# Designing a minibinder against a Lokiarchaeota 4VR protein

A histidine stands among the largely hydrophobic helices that form the binding site on this target, a 4-vinyl reductase (4VR) domain-containing protein from a Candidatus Lokiarchaeota archaeon. All structures and outcomes here came from computational predictions assessed at the interface, and none was measured.

Target sequence: MKEKSRFAFNQIAFLLHGVTFGYEKSAKELLGTPALFKYVVPRTYEFIEKMMTMSGLNMKTLEKLSLSDALKEFMKMAEKIGMAEKVKIKWESDKSFTVESINCSTSKVRSVMTKEELTHAICPWAIFAASIANKITGKELRMEPSEFNEIGALTKLTIID

Starting binder, 77 residues: GKKDFLDFIVPLRDAHDAAMILGGIDEELALEVILEIMEDAVKKTKNPDHKSVAKEIVKKVTPALKQVRKDNAEENN

Structure prediction before any mutation:
């Protein structure tokens, strides 16, 4: 019966999401967002590319696309493997876009976090998008704290020249 | 210090990303990857508070992986 396995895995995922959000808060308070970006975001692309390959998806093809097309393709890959029900990208300018995630795996952690804890959290989808944008453009990004709601999160990203 | 914090956040983030990406497809593989990452963090992390967090994660992942392996073995038979 898979019920016990699903419960066991979900408890680990819940723990990891909570601890990660807590450390991201501390990193921002102690070092500022630019330092977190320099250490985490470039490394994230390499790791998610590896994990996506294990899932049967080839992220190397994204590197030949425009940034807009690469983000669309990544979101299709993520939806295909069930990381979120839907992920939307909306461009506000040639340097600024929003990432909206709907019913992703982290939503359950939000139900037990305080408003203060959520104020400092950044949706992992925004971090993934920032890592792809960083890889394709070679530029850093500014990530604003995510706006969490009942079904997902909305995060604004700005490419820094 | 600041370096100790940054050195730990990377493996922690990797474990988190493995849970997100692999967990929807192969829970056993996800937990195996998570366990390997965090066991390595226990060995390499010098800050005692960060090492304690890594040890607690390993302590919780180990029985979860055992349960998942047991269920998968029964399903395949």
């Amino acid at each position: 019966m898979k019920e016990k396995s699903r419960f066991a895995f979900n408890q680990i995922a819940f723990l990891l999401h909570g601890v990660t959000f807590g450390y991201e808060k501390s990193a921002k308070e102690l070092l500022g967002t630019p330092a977190l970006f320099k250490y985490v975001v470039p490394r994230t692309y390499e790791f998610i590319e590896k994990m996506m390959t294990m899932s049967g998806l080839n992220m190397k093809t994204l590197e030949k696309l425009s940034l807009s097309d690469a983000l669309k393709e990544f979101m299709k890959m993520a939806e295909k493997i069930g990381m979120a029900e839907k992920v939307k990208i909306k461009w506000e300018s040639d340097k600024s876009f929003t990432v909206e995630s709907i019913n992703c795996s982290t939503s359950k952690v939000r139900s037990v976090m305080t408003k203060e804890e959520l104020t400092h959290a950044i949706c992992p989808w925004a971090i993934f998008a920032a890592s792809i944008a960083n890889k394709i453009t070679g530029k850093e990004l500014r990530m604003e704290p995510s706006e969490f709601n009942e079904i997902g999160a909305l995060t604004k990203l700005t490419i820094i020249d | 210090g600041k370096k100790d914090f940054l050195d730990f956040i990377v493996p922690l983030r990797d474990a988190h990303d493995a849970a997100m990406i692999l967990g929807g497809i192969d829970e056993e593989l996800a937990l195996e990857v998570i366990l390997e990452i965090m066991e390595d963090a226990v060995k390499k992390t010098k800050n005692p508070d960060h090492k304690s967090v890594a040890k607690e994660i390993v302590k919780k992942v180990t029985p979860a992986l055992k349960q998942v392996r047991k269920d998968n073995a029964e399903e395949n038979n």

That histidine, the target's His17, faced the first of the binder's three helices. Each design was made from the current lead, initially the starting binder, and compared with it.

## Design 1: A15D and E75S

With A15D and E75S, the design was a far poorer predicted binder, and no reliable pose emerged. The binder's Ala15, in helix 1, had rested against the target's Leu16, while Glu75 in helix 3 only grazed the target's Lys2. Pressing a carboxylate against leucine was probably costly, though the changes were not separated.

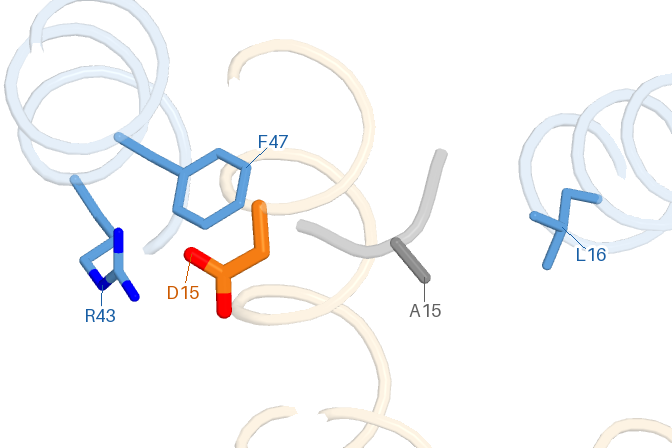
A15D laid onto the earlier pose near the target's Leu16, Arg43 and Phe47, with the old side chain gray, the new one orange and target residues blue. Dashes in these pictures mark polar contacts in a single prediction; the text follows the consensus of the predictions, so the two can differ.

## Design 2: E27D and H50Q

E27D and H50Q also gave a far poorer predicted binder, with no dependable pose. The binder's Glu27 (helix 2) had lain against the target's Phe9, and His50 (helix 3) against the target's Tyr23. Aspartate's shorter reach or the loss of the histidine ring may have weakened this packing.

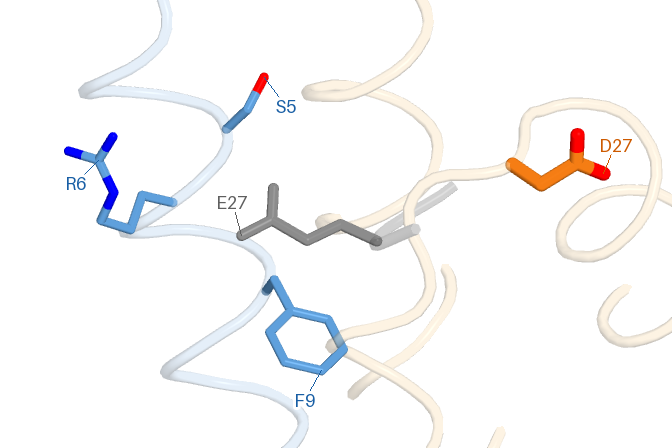
E27D laid onto the earlier pose beside the target's Ser5, Arg6 and Phe9.

## Design 3: E27K and E75I

Combining E27K with E75I left predicted binding about the same, and neither was kept. The binder's Lys27 still met the target's Phe9, and Ile75 settled against the target's Lys2. Tolerance of the charge reversal suggested that position 27 offered Phe9 mainly its carbon chain.

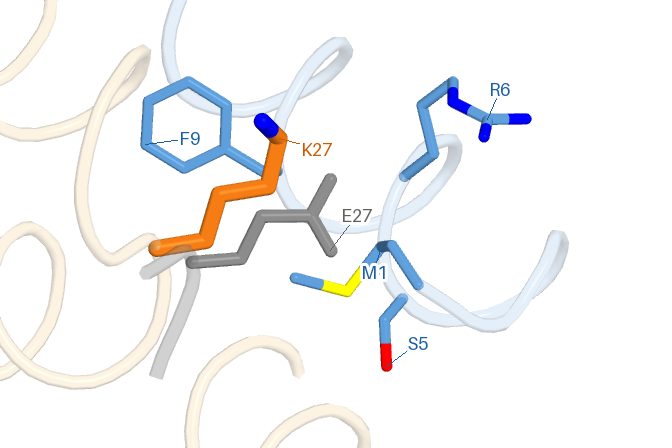
E27K with the target's Met1, Ser5, Arg6 and Phe9.

## Design 4: F8V and D14F

F8V and D14F, both in helix 1, made a poorer predicted binder. The binder's Val8 still touched the target's Tyr23, but with a smaller side chain. Its Asp14 had formed a salt bridge with the target's Arg43 and touched Phe47; phenylalanine contacted both without pairing charges. Either substitution could have been responsible.

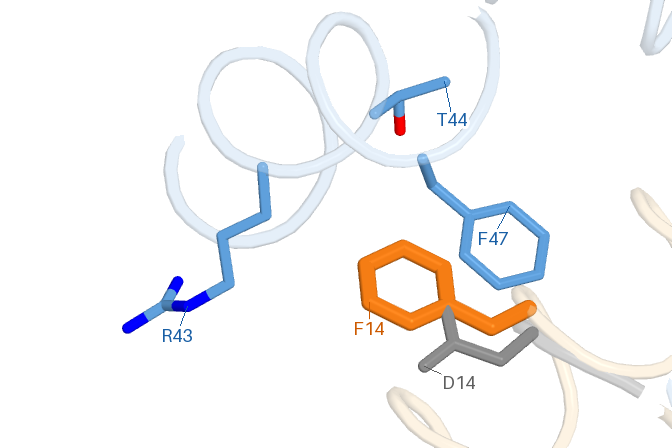
D14F with the target's Arg43, Thr44 and Phe47.

## Design 5: D14K and I57M

The design carrying D14K and I57M was a comparable predicted binder, so the starting sequence remained the current lead. The binder's Lys14 gave up the salt bridge to the target's Arg43 but stayed on Phe47. In helix 3, Met57 added the target's Leu15 to an existing Leu16 contact. Either the bridge mattered little or the extra packing offset its loss.

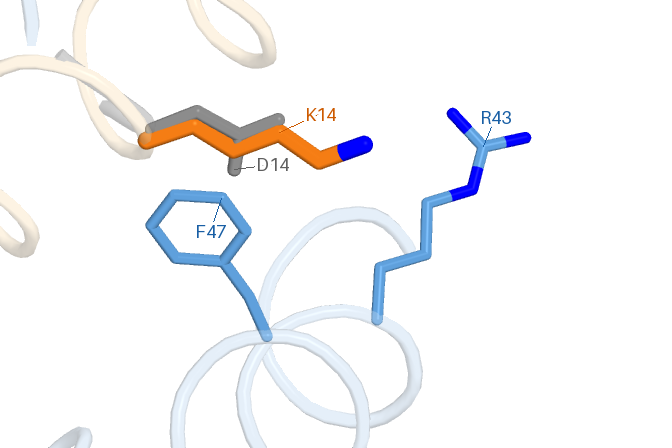
D14K with the target's Arg43 and Phe47.

## Design 6: A30V and Q67A

A far poorer predicted binder resulted from A30V and Q67A. The binder's Val30, in helix 2, touched the target's Phe9 as alanine had. In helix 3, trimming Gln67 removed its contact with the target's Lys4 and left it barely reaching Ser5. These modest shifts did not explain so large a drop, although branched valine may have crowded Phe9.

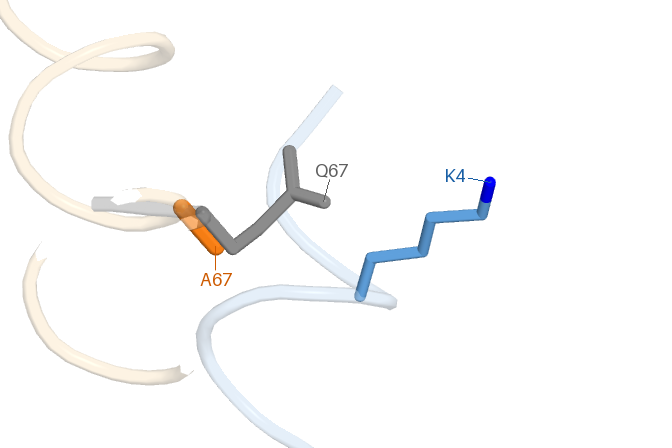
Q67A with the target's Lys4.

## Design 7: I21F and Q67A

Pairing I21F with Q67A produced a poorer predicted binder. The binder's Ile21, in helix 1, had filled a pocket formed by the target's Ile48, Met51, Met52 and Met83. Phenylalanine exchanged Met51 and Met83 for Ile81, Trp125 and Phe128. The rigid ring may have fitted less well, but Ala67 again lacked the contact with the target's Lys4, so the cause was uncertain.

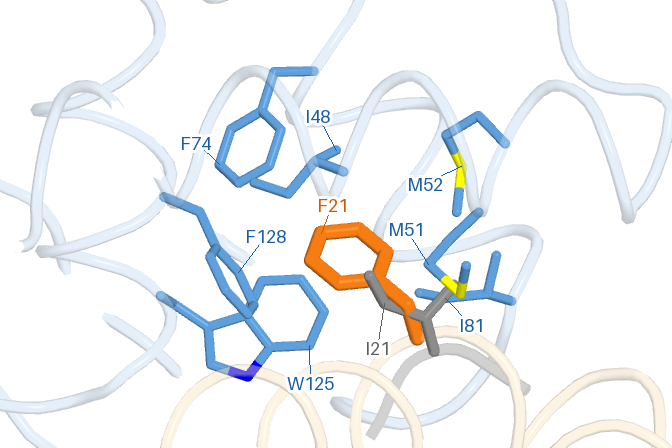
I21F among the target's Ile48, Met51, Met52, Ile81, Trp125 and Phe128.

## Design 8: A15V and L31A

A15V with L31A was a far poorer predicted binder and could not be placed with confidence. The binder's Leu31, in helix 2, had covered the target's Phe9 and Ile12. Alanine probably left a gap there, while valine at position 15 may have been too bulky beside the target's Leu16.

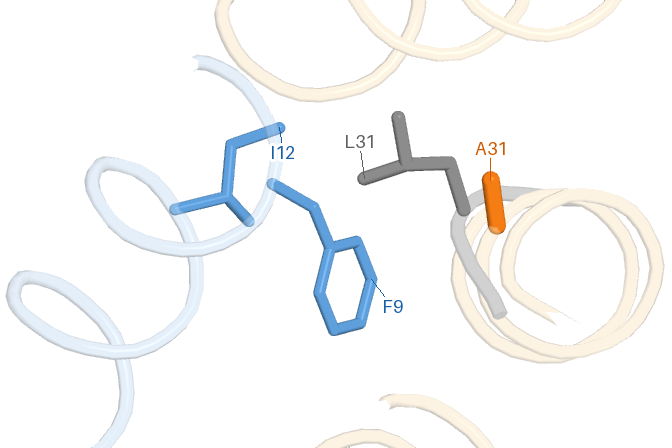
L31A with the target's Phe9 and Ile12.

## Design 9: D14R and H16D

D14R and H16D yielded a better predicted binder, which became the current lead. The binder's Arg14 lay against the target's Phe47, without the old salt bridge to Arg43. Also in helix 1, the binder's His16 had hydrogen-bonded to the target's His17 and touched Thr20 and Pro124. Aspartate bonded to both the side chain and backbone of His17, kept Thr20, and traded Pro124 for Leu16.

A compact carboxylate is well suited to accepting such hydrogen bonds and plausibly helped, though Arg14 may have contributed too.

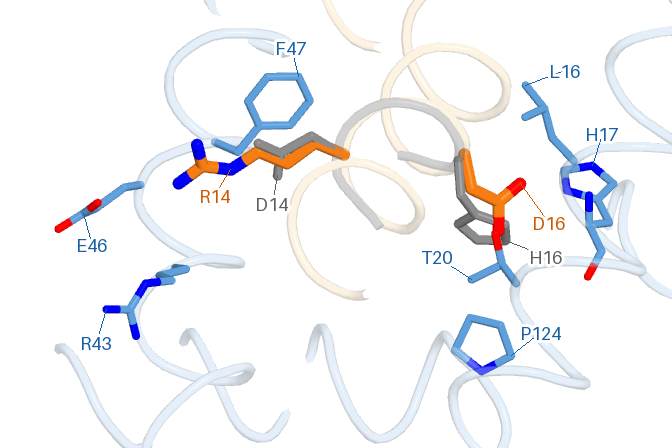
H16D and D14R with the target's Leu16, His17, Thr20, Arg43 and Phe47.

## Design 10: A15V and G23V

Introducing A15V and G23V made the design a far poorer predicted binder. The binder's Val15 still met the target's Leu16, and Val23, at the end of helix 1, rested on the target's Phe9, which glycine had only brushed. However, the binder's Arg13, Asp16 and Leu22 lost touch with the target's Ile127, Leu16 and Met51, respectively. Added bulk at either small position may have shifted the helix.

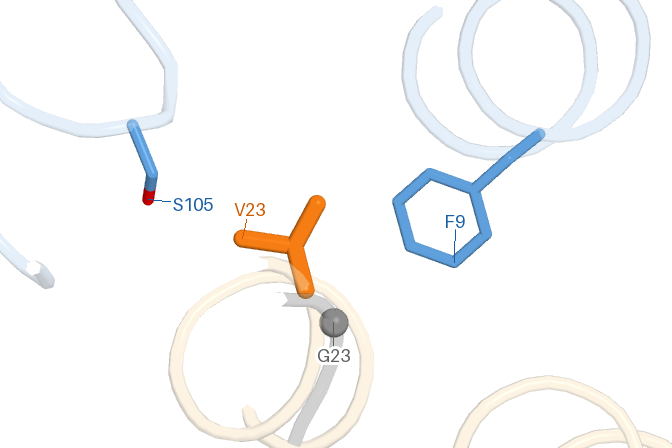
G23V with the target's Phe9 and Ser105.

## Design 11: F5L and E27P

With F5L and E27P, the design was a better predicted binder and took over as the current lead. Early in helix 1, the binder's Phe5 had contacted the target's Tyr23 and Leu30; leucine lay against Tyr23, Ser26 and Ala27. The binder's Pro27 gave up a salt bridge that glutamate had by then formed with the target's Arg6, kept Phe9 and reached Met1.

New hydrogen bonds joined the binder's Asp7 to the target's Tyr39, and the binder's Gly23 backbone to the target's Arg6. Leucine may have fitted more snugly, and proline may have steadied the start of helix 2, but neither was tested alone.

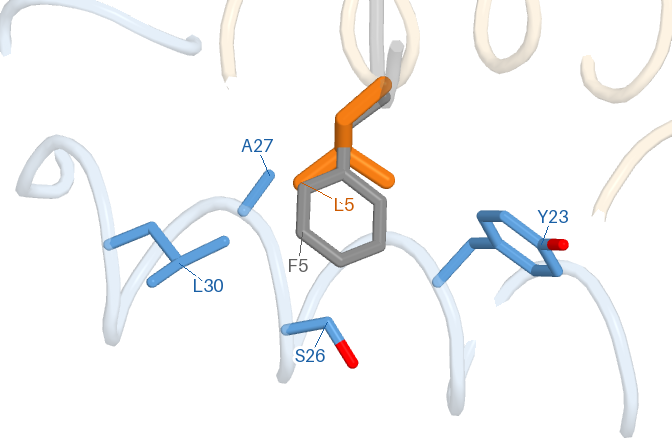
F5L with the target's Tyr23, Ser26, Ala27 and Leu30.

## Design 12: A18R and V68Y

A18R and V68Y led to a far poorer predicted binder with no trustworthy pose. The binder's Ala18 (helix 1) had sat against the target's Phe47, and Val68 (helix 3) against the target's Ser5. Both replacements were much larger, so one or both probably lacked room.

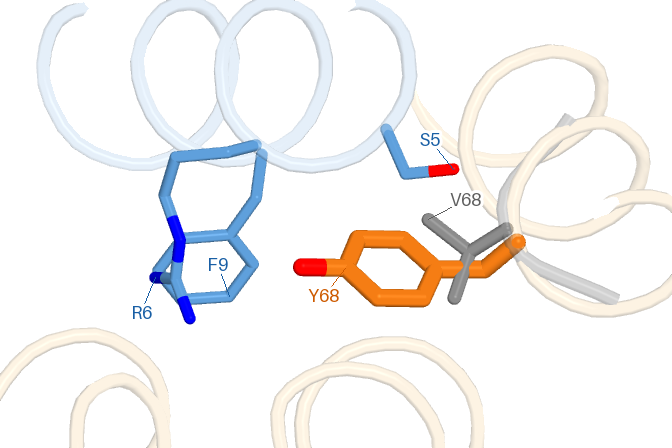
V68Y with the target's Ser5, Arg6 and Phe9.

## Design 13: R14Y and I57Y

The changes R14Y and I57Y gave a poorer predicted binder. The binder's Tyr14 stayed on the target's Phe47, also touching Arg43 and hydrogen-bonding to its backbone. Its Tyr57 bonded to the backbone of the target's Leu15 and Leu16 and reached Val19. These gains did not account for the decline, although the binder's Leu22 left the target's Ser55, perhaps because the rings displaced the helices.

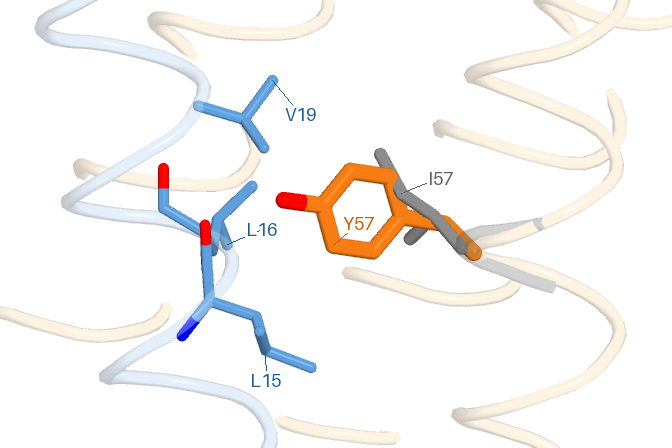
I57Y with the target's Leu15, Leu16 and Val19.

## Design 14: L5F and I9V

L5F plus I9V was a far poorer predicted binder. The binder's restored Phe5 kept only the target's Ala27, losing Tyr23 and Ser26. One turn along, the shorter Val9 held the target's Tyr23 but lost Leu36. The binder's Asp7 and Val10 also came away from the target's Tyr39, suggesting that the start of helix 1 had loosened.

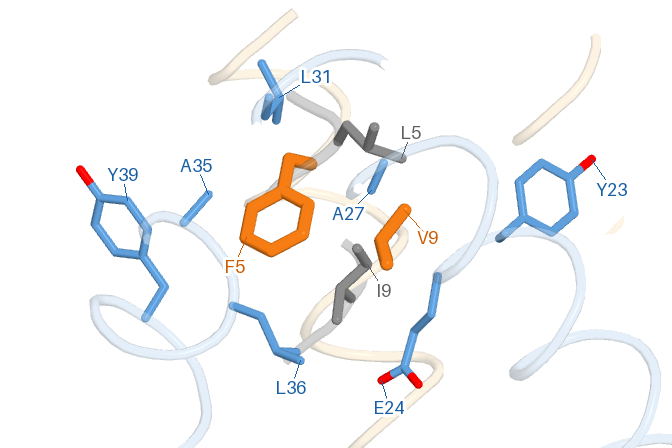
L5F and I9V with the target's Tyr23, Ala27, Leu36 and Tyr39.

## Design 15: H50L and V68G

Making H50L and V68G in helix 3 resulted in a far poorer predicted binder. The binder's Leu50 still touched the target's Tyr23 but could not form the hydrogen bond histidine had made in the current lead. Its Gly68 hardly reached the target's Ser5, and Ala64 lost the target's Ile12. Both the missing bond and glycine's tendency to weaken helices were plausible causes.

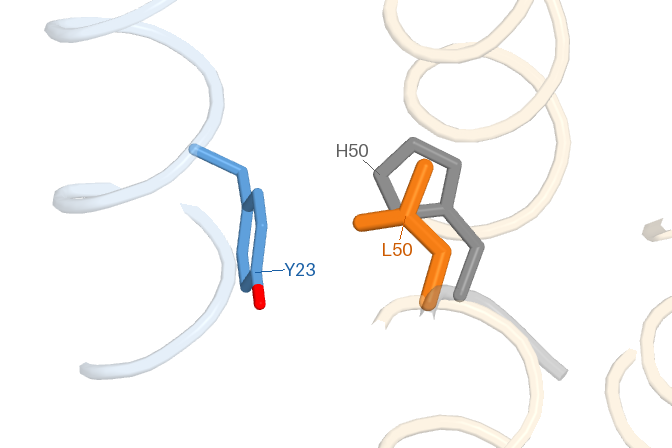
H50L with the target's Tyr23.

## Design 16: D16L and V53L

D16L together with V53L made a poorer predicted binder. The binder's new Leu16 still contacted the target's Leu16, His17 and Thr20, but the hydrogen bonds to His17 were gone. In helix 3, Leu53 added the target's Val19 to its Tyr23 contact, while the binder's Ile57 lost the target's Leu16. Extra hydrophobic bulk apparently did not make up for the lost polar pairing.

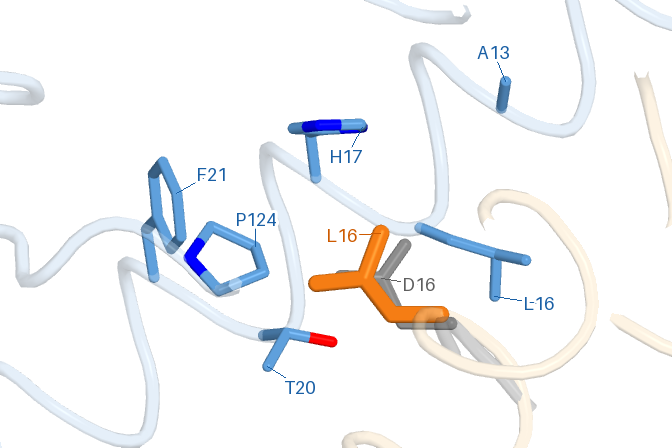
D16L with the target's Leu16, His17, Thr20 and Pro124.

## The final design

Design 11 was the best overall. Carrying F5L, D14R, H16D and E27P, it was a far better predicted binder than the start, with a confidently modelled interface.

Final sequence: GKKDLLDFIVPLRRADDAAMILGGIDPELALEVILEIMEDAVKKTKNPDHKSVAKEIVKKVTPALKQVRKDNAEENN

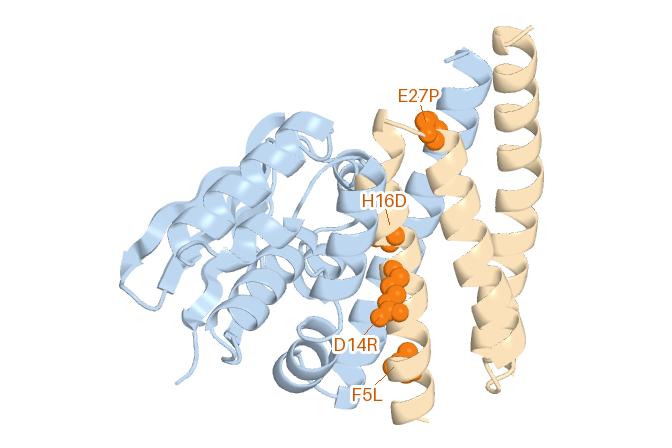
The final complex, with the target pale blue, the binder pale orange and the side chains that differ from the start as orange spheres.

## What the predictions favor

Because changes came in pairs, these preferences are inferences. The predictions favor a hydrophobic interface with a few well-placed polar partners: the binder's Asp16 for the target's His17, His50 for the target's Tyr23, and Asp7 for the target's Tyr39. The binder's Arg13, never varied, paired with the target's Glu24.

Medium-sized aliphatic side chains carried much of the packing. The binder's Leu5 and Ile9 flanked the target's Tyr23, Ile21 filled its methionine-rich pocket, Leu31 covered its Phe9 and Ile12, and Val68 met its Ser5. On the binder, position 14 accepted a long basic residue against the target's Phe47, and position 27 accepted proline.

The predictions argue against enlarging the binder's Ala15, Ala18, Gly23 or Ala30, shrinking positions 8, 9, 31 or 68, placing aromatic rings at 5, 14, 21 or 57, or replacing the polar residues at 16 and 50 with leucine. Added contacts alone did not reliably make a better predicted binder.